The target was ribosomal RNA large subunit methyltransferase H, a bacterial enzyme that methylates ribosomal RNA. The binder, an antibody Fv, faced a site made of helices, strands and loops, where aromatic and aliphatic side chains lay among lysines and arginines.

Target sequence: MKIHIVVVGKPKLAYAKQGFAEYLSRLQRLHTVRVTHIADKHAYNSGEILAVTHGSVRIVLEIEGKQYDSEALAKFLKHREIDSKEISILIGGPEGLPADVRNQANYLWSLGKHTLPHDLAMVVTLEALYRTSTINAGLPYHK

Starting antibody: VH: QITLKESGPTLVKPTQTLTLTCTFSGFSEDADDIEISWIRQPPGKALEWLASILDEEFDNYNPSLKSRLTVTKDTSKNQVVLTMTNMDPVDTATYYCARMIKMLFVYWGQGTLVTVSS VL: DIQMTQSPSSLSTSVGDRVTITCRASQDVEKYLAWYQQKPGKAPKLLIYDASNLQSGVASRFSGSGSGTDFTFTISSLQPEDVATYFCQQDVDYPFTFGQGTKLEIK

A model of the two together, with the target as the first chain:
Amino acid sequence: MKIHIVVVGKPKLAYAKQGFAEYLSRLQRLHTVRVTHIADKHAYNSGEILAVTHGSVRIVLEIEGKQYDSEALAKFLKHREIDSKEISILIGGPEGLPADVRNQANYLWSLGKHTLPHDLAMVVTLEALYRTSTINAGLPYHK
Amino acid sequence: QITLKESGPTLVKPTQTLTLTCTFSGFSEDADDIEISWIRQPPGKALEWLASILDEEFDNYNPSLKSRLTVTKDTSKNQVVLTMTNMDPVDTATYYCARMIKMLFVYWGQGTLVTVSS
Amino acid sequence: DIQMTQSPSSLSTSVGDRVTITCRASQDVEKYLAWYQQKPGKAPKLLIYDASNLQSGVASRFSGSGSGTDFTFTISSLQPEDVATYFCQQDVDYPFTFGQGTKLEIK
């Protein structure tokens, strides 16, 4: 399937650079994955964010969103693969994404109720996507 | 045979909450793989997409109406329920449920006309 | 929201005539455009998806073309049972939006 990771900024800490690269590499073996890094000064440019995700199913990371279990997310992604549409995963900066972007989200995804550091949120998001992908591929990663 | 059927009140008063039930049957897929949408059509006007639901974690809403809409799905009953709060006469429309496949509305119910008047 | 504008709003023509209806999107919808038929008092029926693909069980006299913002729906030879309202729908971006419809009648 086609996955577009749209993230404000890049991982800054060593663990996050390594973790992001590791799970991105794993995802790219299973899917067509592309990454767009939005510069921090463009983090509030909703027009740019919406333009790069035009025609995709937008899943926005939001603390007030729904917490997906791995099997539910795997089922959802399988349905979207049949649609032949790209899935965009939008990860905001420390201040979050603009309200216009959140209002145009098809789905709001929460990684949990407590706030995660931006670097860690990137890694957790990619790991969650990899875990769900292994469920759909029948790989022995998810228990 | 595949069927979708809308049920609920045909007359509501302004400010009341509308609750409509879509009952679906005859699909070969499991109920939790059946994605249902609600679409309405005011008399003489264009269709308007309201909401879609795959399961309890994946519900999606028209942004202009999101604060007034809730959809839920009960797979054990093959039902999807639409709730729309604070009804107004402009919400008078025929309400349809439809099975969504590949972002298209492939199978439709007959629709139910809901009139909002005092 | 992507606005879908159809032309004409109504059309009256003879059995056997070629019918052409257009749909214009306010933004690029690529080829993610569908056409529906709605007969009086009935639910809509999907005829065409992805601009030009005929849905299973739909008569071959129906066709569609176009991409981007300009789309055309054609009935090659109008039949009496084709009296209906026809409308387009984009499925590229949320919310899904529909054209206002074209009412087709026979003279």
């Amino acid at each position: 399937m086609k996955i577009h990771i749209v993230v404000v900024g890049k991982p800054k800490l060593a663990y996050a650079k390594q973790g992001f690269a590791e799970y991105l590499s794993r995802l790219q073996r299973l899917h067509t994955v592309r990454v767009t890094h939005i510069a921090d000064k463009h983090a509030y440019n909703s027009g740019e964010i919406l333009a790069v995700t035009h025609g995709s199913v937008r899943i926005v990371l939001e603390i007030e969103g729904k917490q997906y279990d791995s099997e539910a997310l795997a089922k959802f992604l399988k349905h979207r693969e049949i649609d032949s549409k790209e899935i965009s995963i939008l990860i905001g900066g420390p201040e979050g994404l603009p309200a216009d972007v959140r209002n145009q989200a098809n789905y709001l995804w929460s990684l949990g109720k407590h706030t995660l550091p931006h670097d860690l949120a990137m890694v957790v998001t990619l790991e969650a996507l990899y875990r769900t992908s292994t469920i759909n591929a029948g790989l022995p990663y998810h228990k | 045979q595949i069927t979708l059927k809308e049920s609920g009140p045909t007359l509501v008063k302004p400010t009341q909450t509308l609750t409509l039930t879509c009952t679906f049957s005859g699909f070969s897929e499991d109920a939790d793989d059946i994605e249902i949408s609600w679409i309405r059509q005011p008399p003489g006007k264009a269709l308007e997409w309201l909401a879609s639901i795959l399961d309890e974690e994946f519900d999606n809403y028209n942004p202009s109406l999101k604060s007034r809409l809730t959809v839920t799905k009960d797979t054990s009953k093959n039902q999807v329920v639409l709730t729309m709060t604070n009804m107004d006469p402009v919400d008078t429309a025929t309400y349809y449920c439809a099975r969504m496949i590949k972002m298209l509305f492939v199978y439709w119910g007959q629709g139910t006309l809901v009139t909002v008047s005092s | 929201d992507i606005q879908m504008t159809q032309s004409p709003s109504s059309l009256s023509t003879s059995v056997g005539d070629r019918v052409t209806i257009t749909c214009r999107a306010s933004q690029d919808v690529e080829k993610y455009l569908a056409w529906y038929q709605q007969k009086p008092g009935k639910a809509p029926k999907l005829l065409i998806y992805d601009a030009s693909n005929l849905q299973s069980g739909v008569a071959s006299r129906f066709s569609g073309s176009g991409s981007g913002t300009d789309f055309t729906f054609t009935i090659s030879s109008l039949q009496p049972e084709d009296v209906a309202t026809y409308f387009c729908q984009q499925d590229v971006d949320y919310p899904f939006t529909f054209g206002q419809g074209t009412k087709l009648e026979i003279k």

The structures were computer models, and every effect on binding was predicted from them rather than measured. Residues are numbered sequentially along each chain. Each candidate was built from the best design so far, the incumbent, and compared with it.

The first candidate combined heavy-chain L54S with light-chain Y94G, and against the starting incumbent it was predicted to lose heavily on binding. Heavy-chain Leu54, in CDR-H2, had rested on target Phe76 and His79, and light-chain Tyr94, in CDR-L3, on target Asn106. The altered antibody could not be placed reliably on the target. Shrinking both side chains plausibly removed useful packing, but their effects could not be separated, and neither substitution was kept.

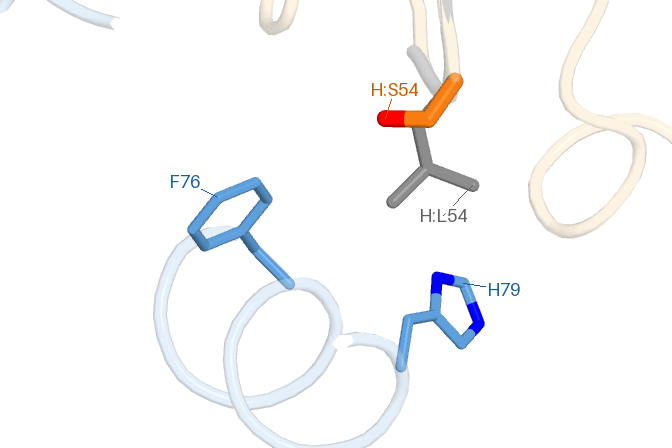
Heavy-chain L54S is shown with the old side chain in gray, the new one in orange, and target Phe76 and His79 in blue. Each close-up shows one of several predicted models, with close polar atoms joined by dashes; only those that persist from model to model count as bonds in the text.

With heavy-chain N60D, the antibody was expected to bind far worse. Asn60, in CDR-H2, had lain against target Asn106 and Tyr107, and the aspartate version yielded no trustworthy model of the complex. Since the two side chains are nearly the same shape, the likely cause was the new charge or the loss of the amide's hydrogen-bond donor. The incumbent stayed.

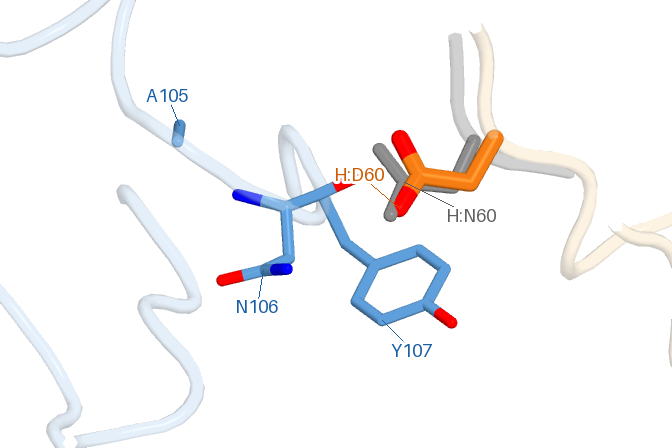
Heavy-chain N60D is shown beside target Ala105, Asn106 and Tyr107.

For heavy-chain D33Y, predicted affinity was essentially unaltered. Asp33, in CDR-H1, had only grazed target Lys75 and His79, whereas the tyrosine leaned on Lys75. Heavy-chain Glu35 gained a hydrogen bond to target His79, while heavy-chain Glu56 lost its backbone hydrogen bond to target Lys66. The gains and the loss may have cancelled, and Asp33 was retained.

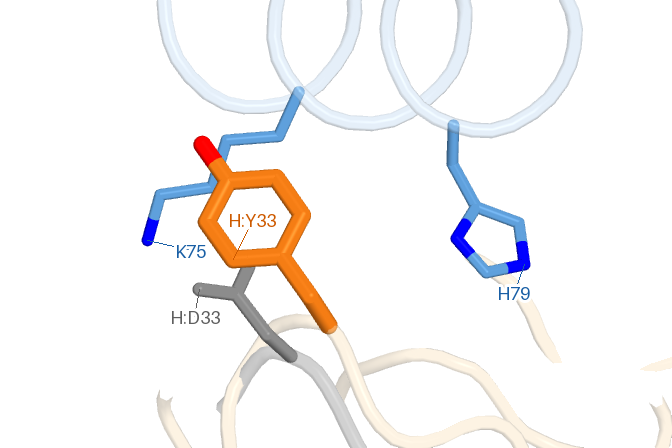
Heavy-chain D33Y is shown with target Lys75 and His79.

Owing to light-chain Y94W, the complex was predicted to weaken. Tyr94 had sat against target Asn106, but with tryptophan no dependable binding arrangement emerged. The larger ring may not have fitted, although there were no new contacts from which to confirm this. The substitution was dropped.

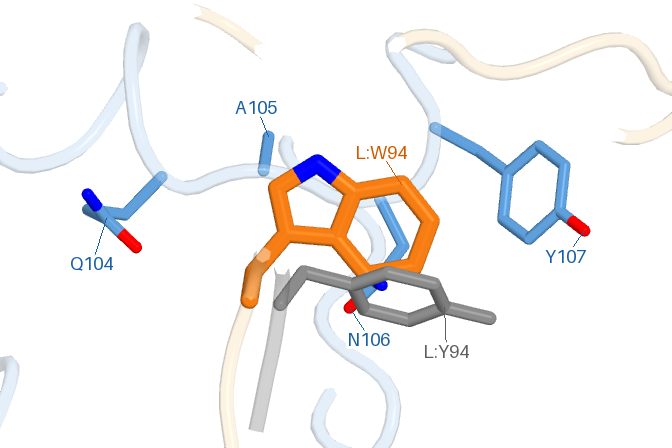
Light-chain Y94W is shown near target Gln104, Ala105, Asn106 and Tyr107.

Against the incumbent, the light-chain V92Y variant won on predicted affinity by a wide margin. Val92, in CDR-L3, had touched target Gly55 and made a backbone hydrogen bond to target Lys85. Tyrosine preserved both and also reached target His54. Glycine leaves a loop's backbone exposed, so a broad ring probably covered this surface better than a short, branched side chain.

Elsewhere, heavy-chain Asp33 gained a salt bridge with target Lys75, and heavy-chain Asn60 a hydrogen bond to target Asn106. The backbone hydrogen bond to target Lys66 passed from heavy-chain Glu56 to Glu57, and light-chain Asp28 lost its backbone bond to target His54. The benefit may therefore have been spread across the interface. This candidate became the incumbent.

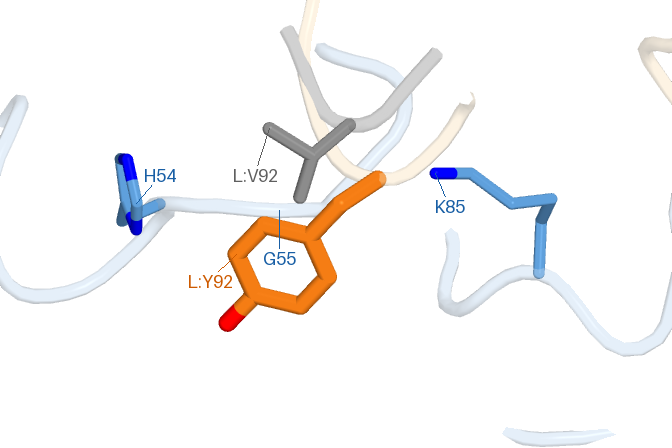
Light-chain V92Y is shown with target His54, Gly55 and Lys85.

Heavy-chain M103H was predicted to lose to the new incumbent on binding. Met103, in CDR-H3, had nestled among target Arg80, Asp83 and Lys85. Histidine still met Asp83 and Lys85 and added a hydrogen bond to Asp83, but no longer reached Arg80. Light-chain Tyr32 also came into contact with target Lys85. Flexible methionine perhaps followed this surface better than a rigid, polar ring, and it was retained.

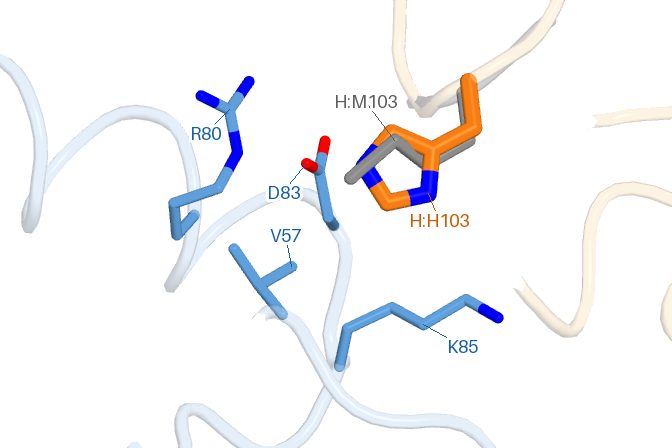
Heavy-chain M103H is shown among target Val57, Arg80, Asp83 and Lys85.

With heavy-chain D59N, the antibody was expected to bind worse. Asp59, in CDR-H2, had formed a salt bridge with target Lys66, while the neutral asparagine merely brushed target Lys66, Asn106 and Tyr107. Contacts around target Lys75 shifted too: heavy-chain Asp32 and Asp33 lost their salt bridges to it, and heavy-chain Asp55 gained one. Because the substitution preserved size, it suggested that the charge at position 59 mattered. Asp59 stayed.

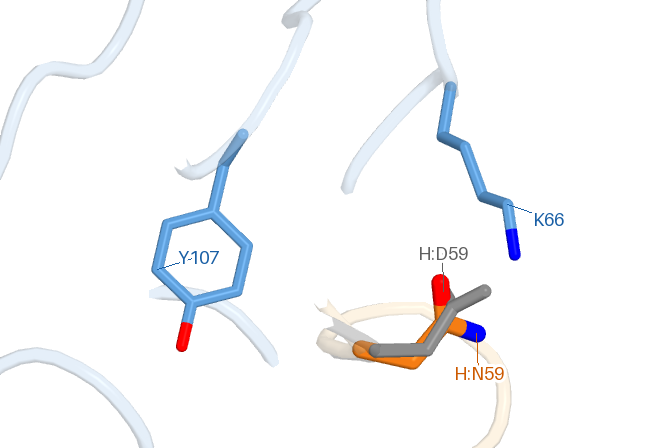
Heavy-chain D59N is shown beside target Lys66 and Tyr107.

Computed affinity for heavy-chain D32E was about the same as the incumbent's. At this CDR-H1 position, both acids lay against target Lys75 and formed a salt bridge with it. The flexible lysine presumably accommodated either length, and the substitution was not carried forward.

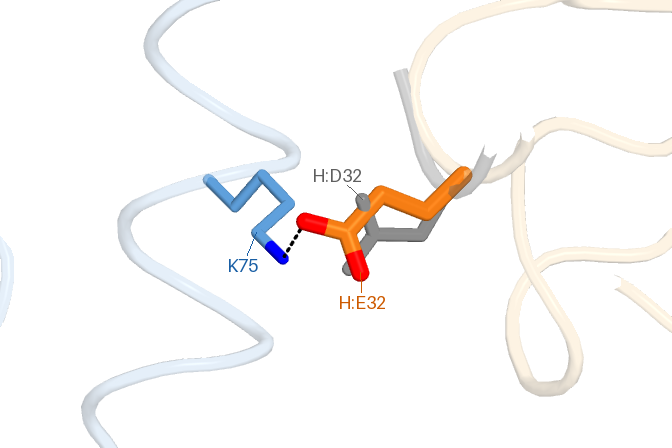
Heavy-chain D32E is shown with target Lys75.

Owing to heavy-chain D33W and L54H together, the modelled complex weakened sharply. Asp33 had held a salt bridge with target Lys75 and a hydrogen bond to target His79, while Leu54 had covered target Phe76 and His79. The candidate found no reliable position on the target. Crowding by tryptophan, loss of the charge, or a polar histidine facing phenylalanine could each have contributed. Both substitutions were discarded.

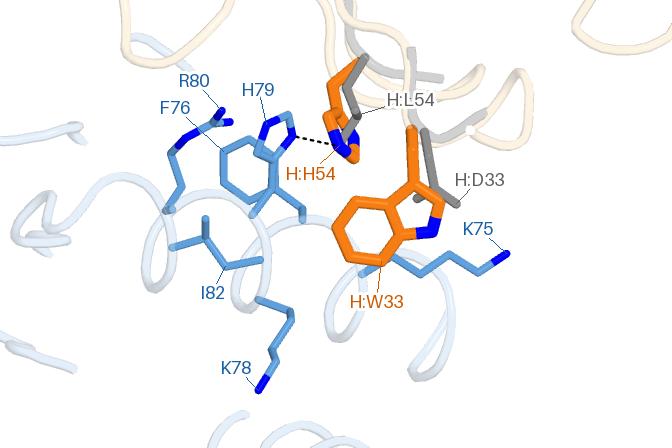
Heavy-chain L54H and D33W are shown with target residues including Lys75, Phe76 and His79.

Against the incumbent, the variant pairing heavy-chain N60T with light-chain D91Y won on predicted affinity. Like the asparagine before it, heavy-chain Thr60 lay against target Asn106 and Tyr107, and it hydrogen-bonded to the backbone of Asn106. In CDR-L3, light-chain Tyr91 gave up the aspartate's backbone hydrogen bond to target Lys85 and scarcely met that residue. However, light-chain Tyr32 now rested on Lys85 and hydrogen-bonded to the backbone of target Ser84.

Some contacts lapsed, including those of heavy-chain Glu57 with target Lys66 and heavy-chain Met103 with target Arg80. Threonine may have fitted more snugly, or the new tyrosine may have helped position its neighbors, but neither was tested alone. Both entered the incumbent.

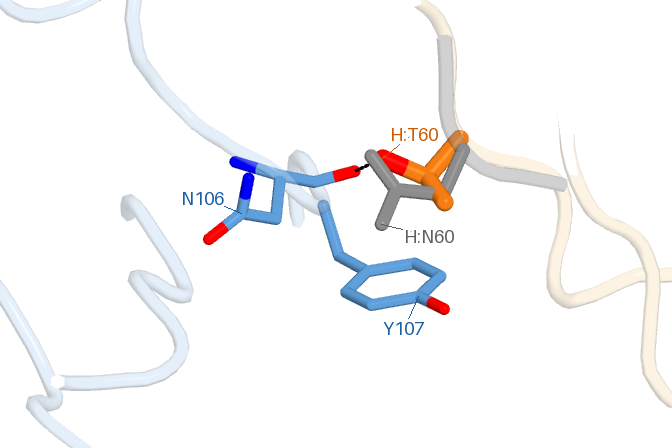
Heavy-chain N60T is shown against target Asn106 and Tyr107.

Heavy-chain D32L with light-chain Y92L was predicted to lose on binding. Heavy-chain Leu32 still touched target Lys75 but could not form the aspartate's salt bridge. Light-chain Leu92 kept the tyrosine's contacts with target His54, Gly55 and Lys85, yet light-chain Gln27 lost its hydrogen bond to His54, and light-chain Tyr32 let go of target Ser84 and Lys85. Either the missing charge or the looser light-chain contacts could have been responsible, and the incumbent stood.

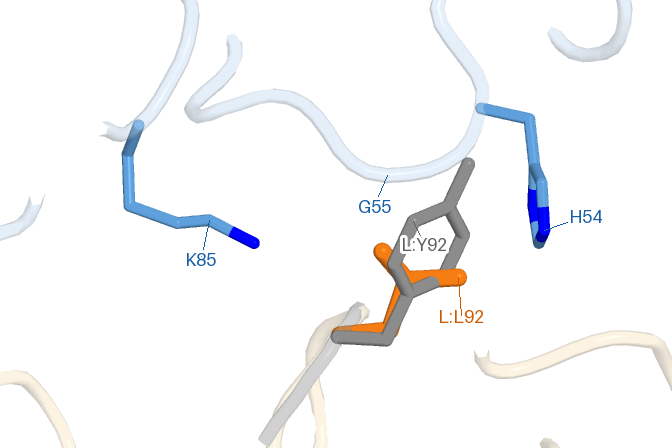
Light-chain Y92L is shown with target His54, Gly55 and Lys85.

With heavy-chain F58M, the antibody was expected to bind less well. Phe58, in CDR-H2, had occupied a hydrophobic patch formed by target Tyr68, Ala72, Leu73, Phe76 and Tyr107. Methionine reached the aromatic residues but not Ala72 or Leu73. Being nonpolar was apparently not enough, as a slender chain covered less of the patch than a ring. Phe58 was retained.

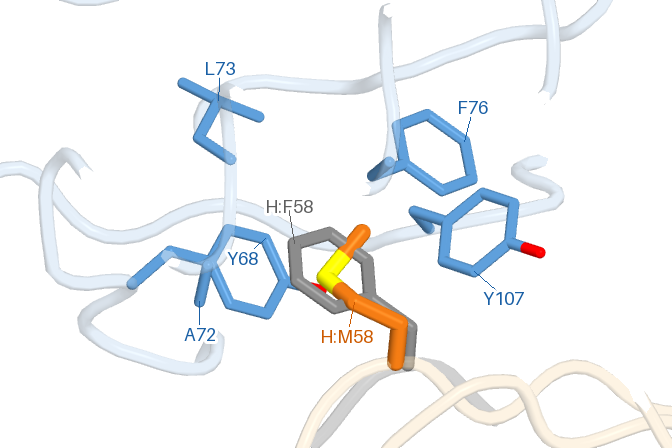
Heavy-chain F58M is shown among target Tyr68, Ala72, Leu73, Phe76 and Tyr107.

For heavy-chain E57D, predicted affinity was effectively unchanged. Glutamate and aspartate at this CDR-H2 position both rested on target Tyr68, so that contact seemingly did not need the longer side chain. The incumbent kept Glu57.

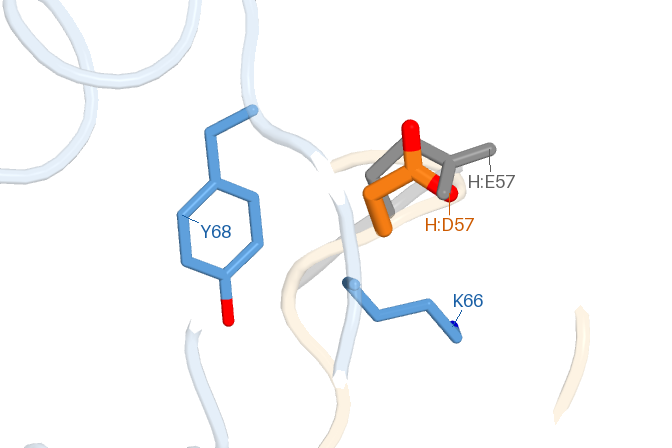
Heavy-chain E57D is shown beside target Lys66 and Tyr68.

Owing to heavy-chain D55G, the complex was predicted to strengthen. Asp55, in CDR-H2, had made only glancing contact with target Ala72, and glycine made no lasting contact at all, so direct interactions did not explain the gain. Nearby, heavy-chain Glu57 recovered its backbone hydrogen bond to target Lys66. Glycine allows backbone angles that other residues resist, and it may have let the loop settle more comfortably. This candidate became the incumbent.

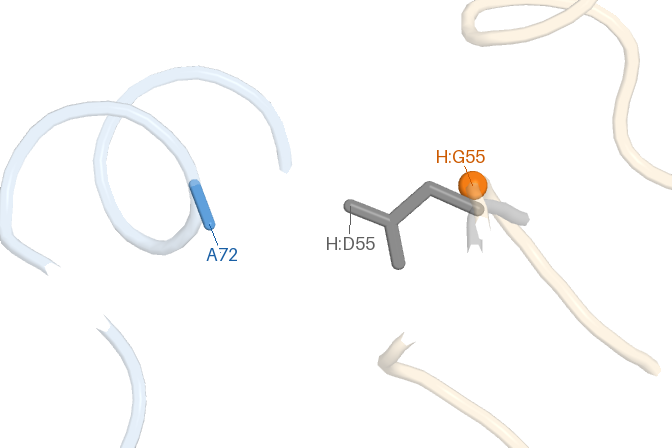
Heavy-chain D55G is shown near target Ala72.

Against that incumbent, the heavy-chain D59L variant lost on computed affinity. Leucine gave up the salt bridge with target Lys66 and only skimmed target Lys66, Asn106 and Tyr107. The backbone bond from heavy-chain Glu57 disappeared again, as did a hydrogen bond from the heavy chain's own Lys66 to the backbone of target Asn103. Polar and nonpolar replacements had now both fallen short, reinforcing the inference that this position needed its charge. Asp59 remained.

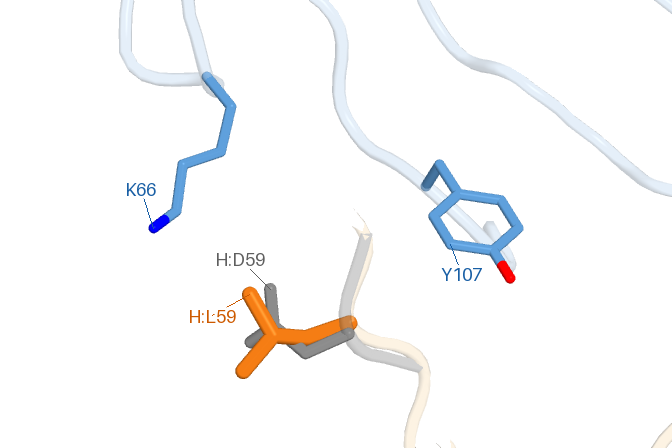
Heavy-chain D59L is shown with target Lys66 and Tyr107.

Light-chain Y92T together with Y94Q was predicted to lose on binding. Thr92 kept the backbone hydrogen bond to target Lys85 but no longer covered target His54 and Gly55. Gln94 stayed against target Asn106 and added a hydrogen bond to it. Hydrogen bonds elsewhere to target His54, Lys66 and Asn103 were lost. The result fitted the earlier advantage of tyrosine over valine at position 92, although glutamine could have shared the blame. Neither substitution was kept.

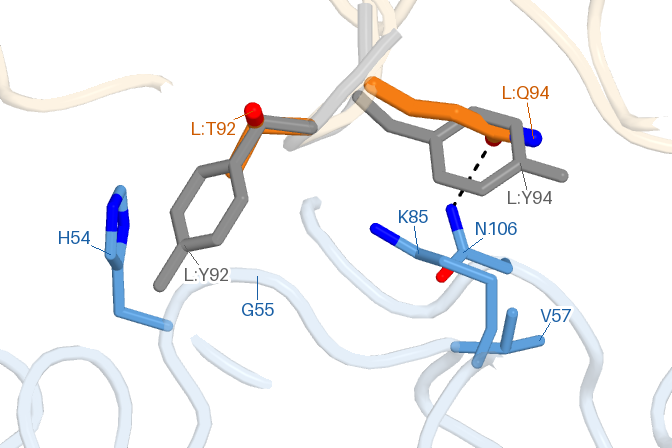
Light-chain Y92T and Y94Q are shown with target His54, Gly55, Val57, Lys85 and Asn106.

The best design overall carried heavy-chain D55G and N60T with light-chain D91Y and V92Y, and it was predicted to bind far better than the starting antibody.

Final antibody: VH: QITLKESGPTLVKPTQTLTLTCTFSGFSEDADDIEISWIRQPPGKALEWLASILGEEFDTYNPSLKSRLTVTKDTSKNQVVLTMTNMDPVDTATYYCARMIKMLFVYWGQGTLVTVSS VL: DIQMTQSPSSLSTSVGDRVTITCRASQDVEKYLAWYQQKPGKAPKLLIYDASNLQSGVASRFSGSGSGTDFTFTISSLQPEDVATYFCQQYYDYPFTFGQGTKLEIK

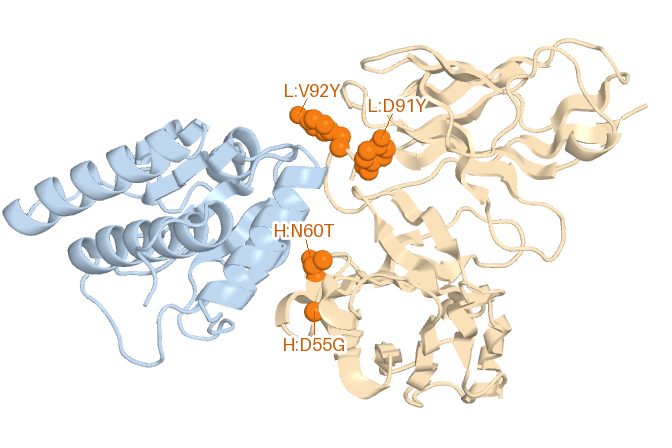
The whole final complex is shown with the target in pale blue, the antibody in pale orange, and the side chains that differ from the start as orange spheres.

Taken together, the predictions favored a binder that combined nonpolar packing with acids facing the target's basic residues. Heavy-chain position 58 was best served by an aromatic ring on the patch around target Phe76, with heavy-chain Leu54 alongside. An acid was preferred at heavy-chain position 59, opposite target Lys66. Heavy-chain Asp32 and Asp33 paired with target Lys75, and Glu35 with target Arg80, although glutamate served equally at position 32, as did tyrosine at position 33 in the starting design. On the light chain, the models favored tyrosine at position 92, over target His54 and Gly55, and at position 94, against target Asn106. They also favored methionine at heavy-chain position 103, glycine at 55 and a small, neutral polar residue at 60, where threonine was tested only with light-chain Tyr91.

The predictions argued against neutralizing heavy-chain position 59, placing an acid at 60, trading the ring at 58 for methionine, putting histidine at 103, or enlarging light-chain Tyr94 to tryptophan. Polar replacements of heavy-chain Leu54 and smaller replacements of light-chain Tyr94 also fared poorly, but only in paired substitutions, so the case against them was less certain.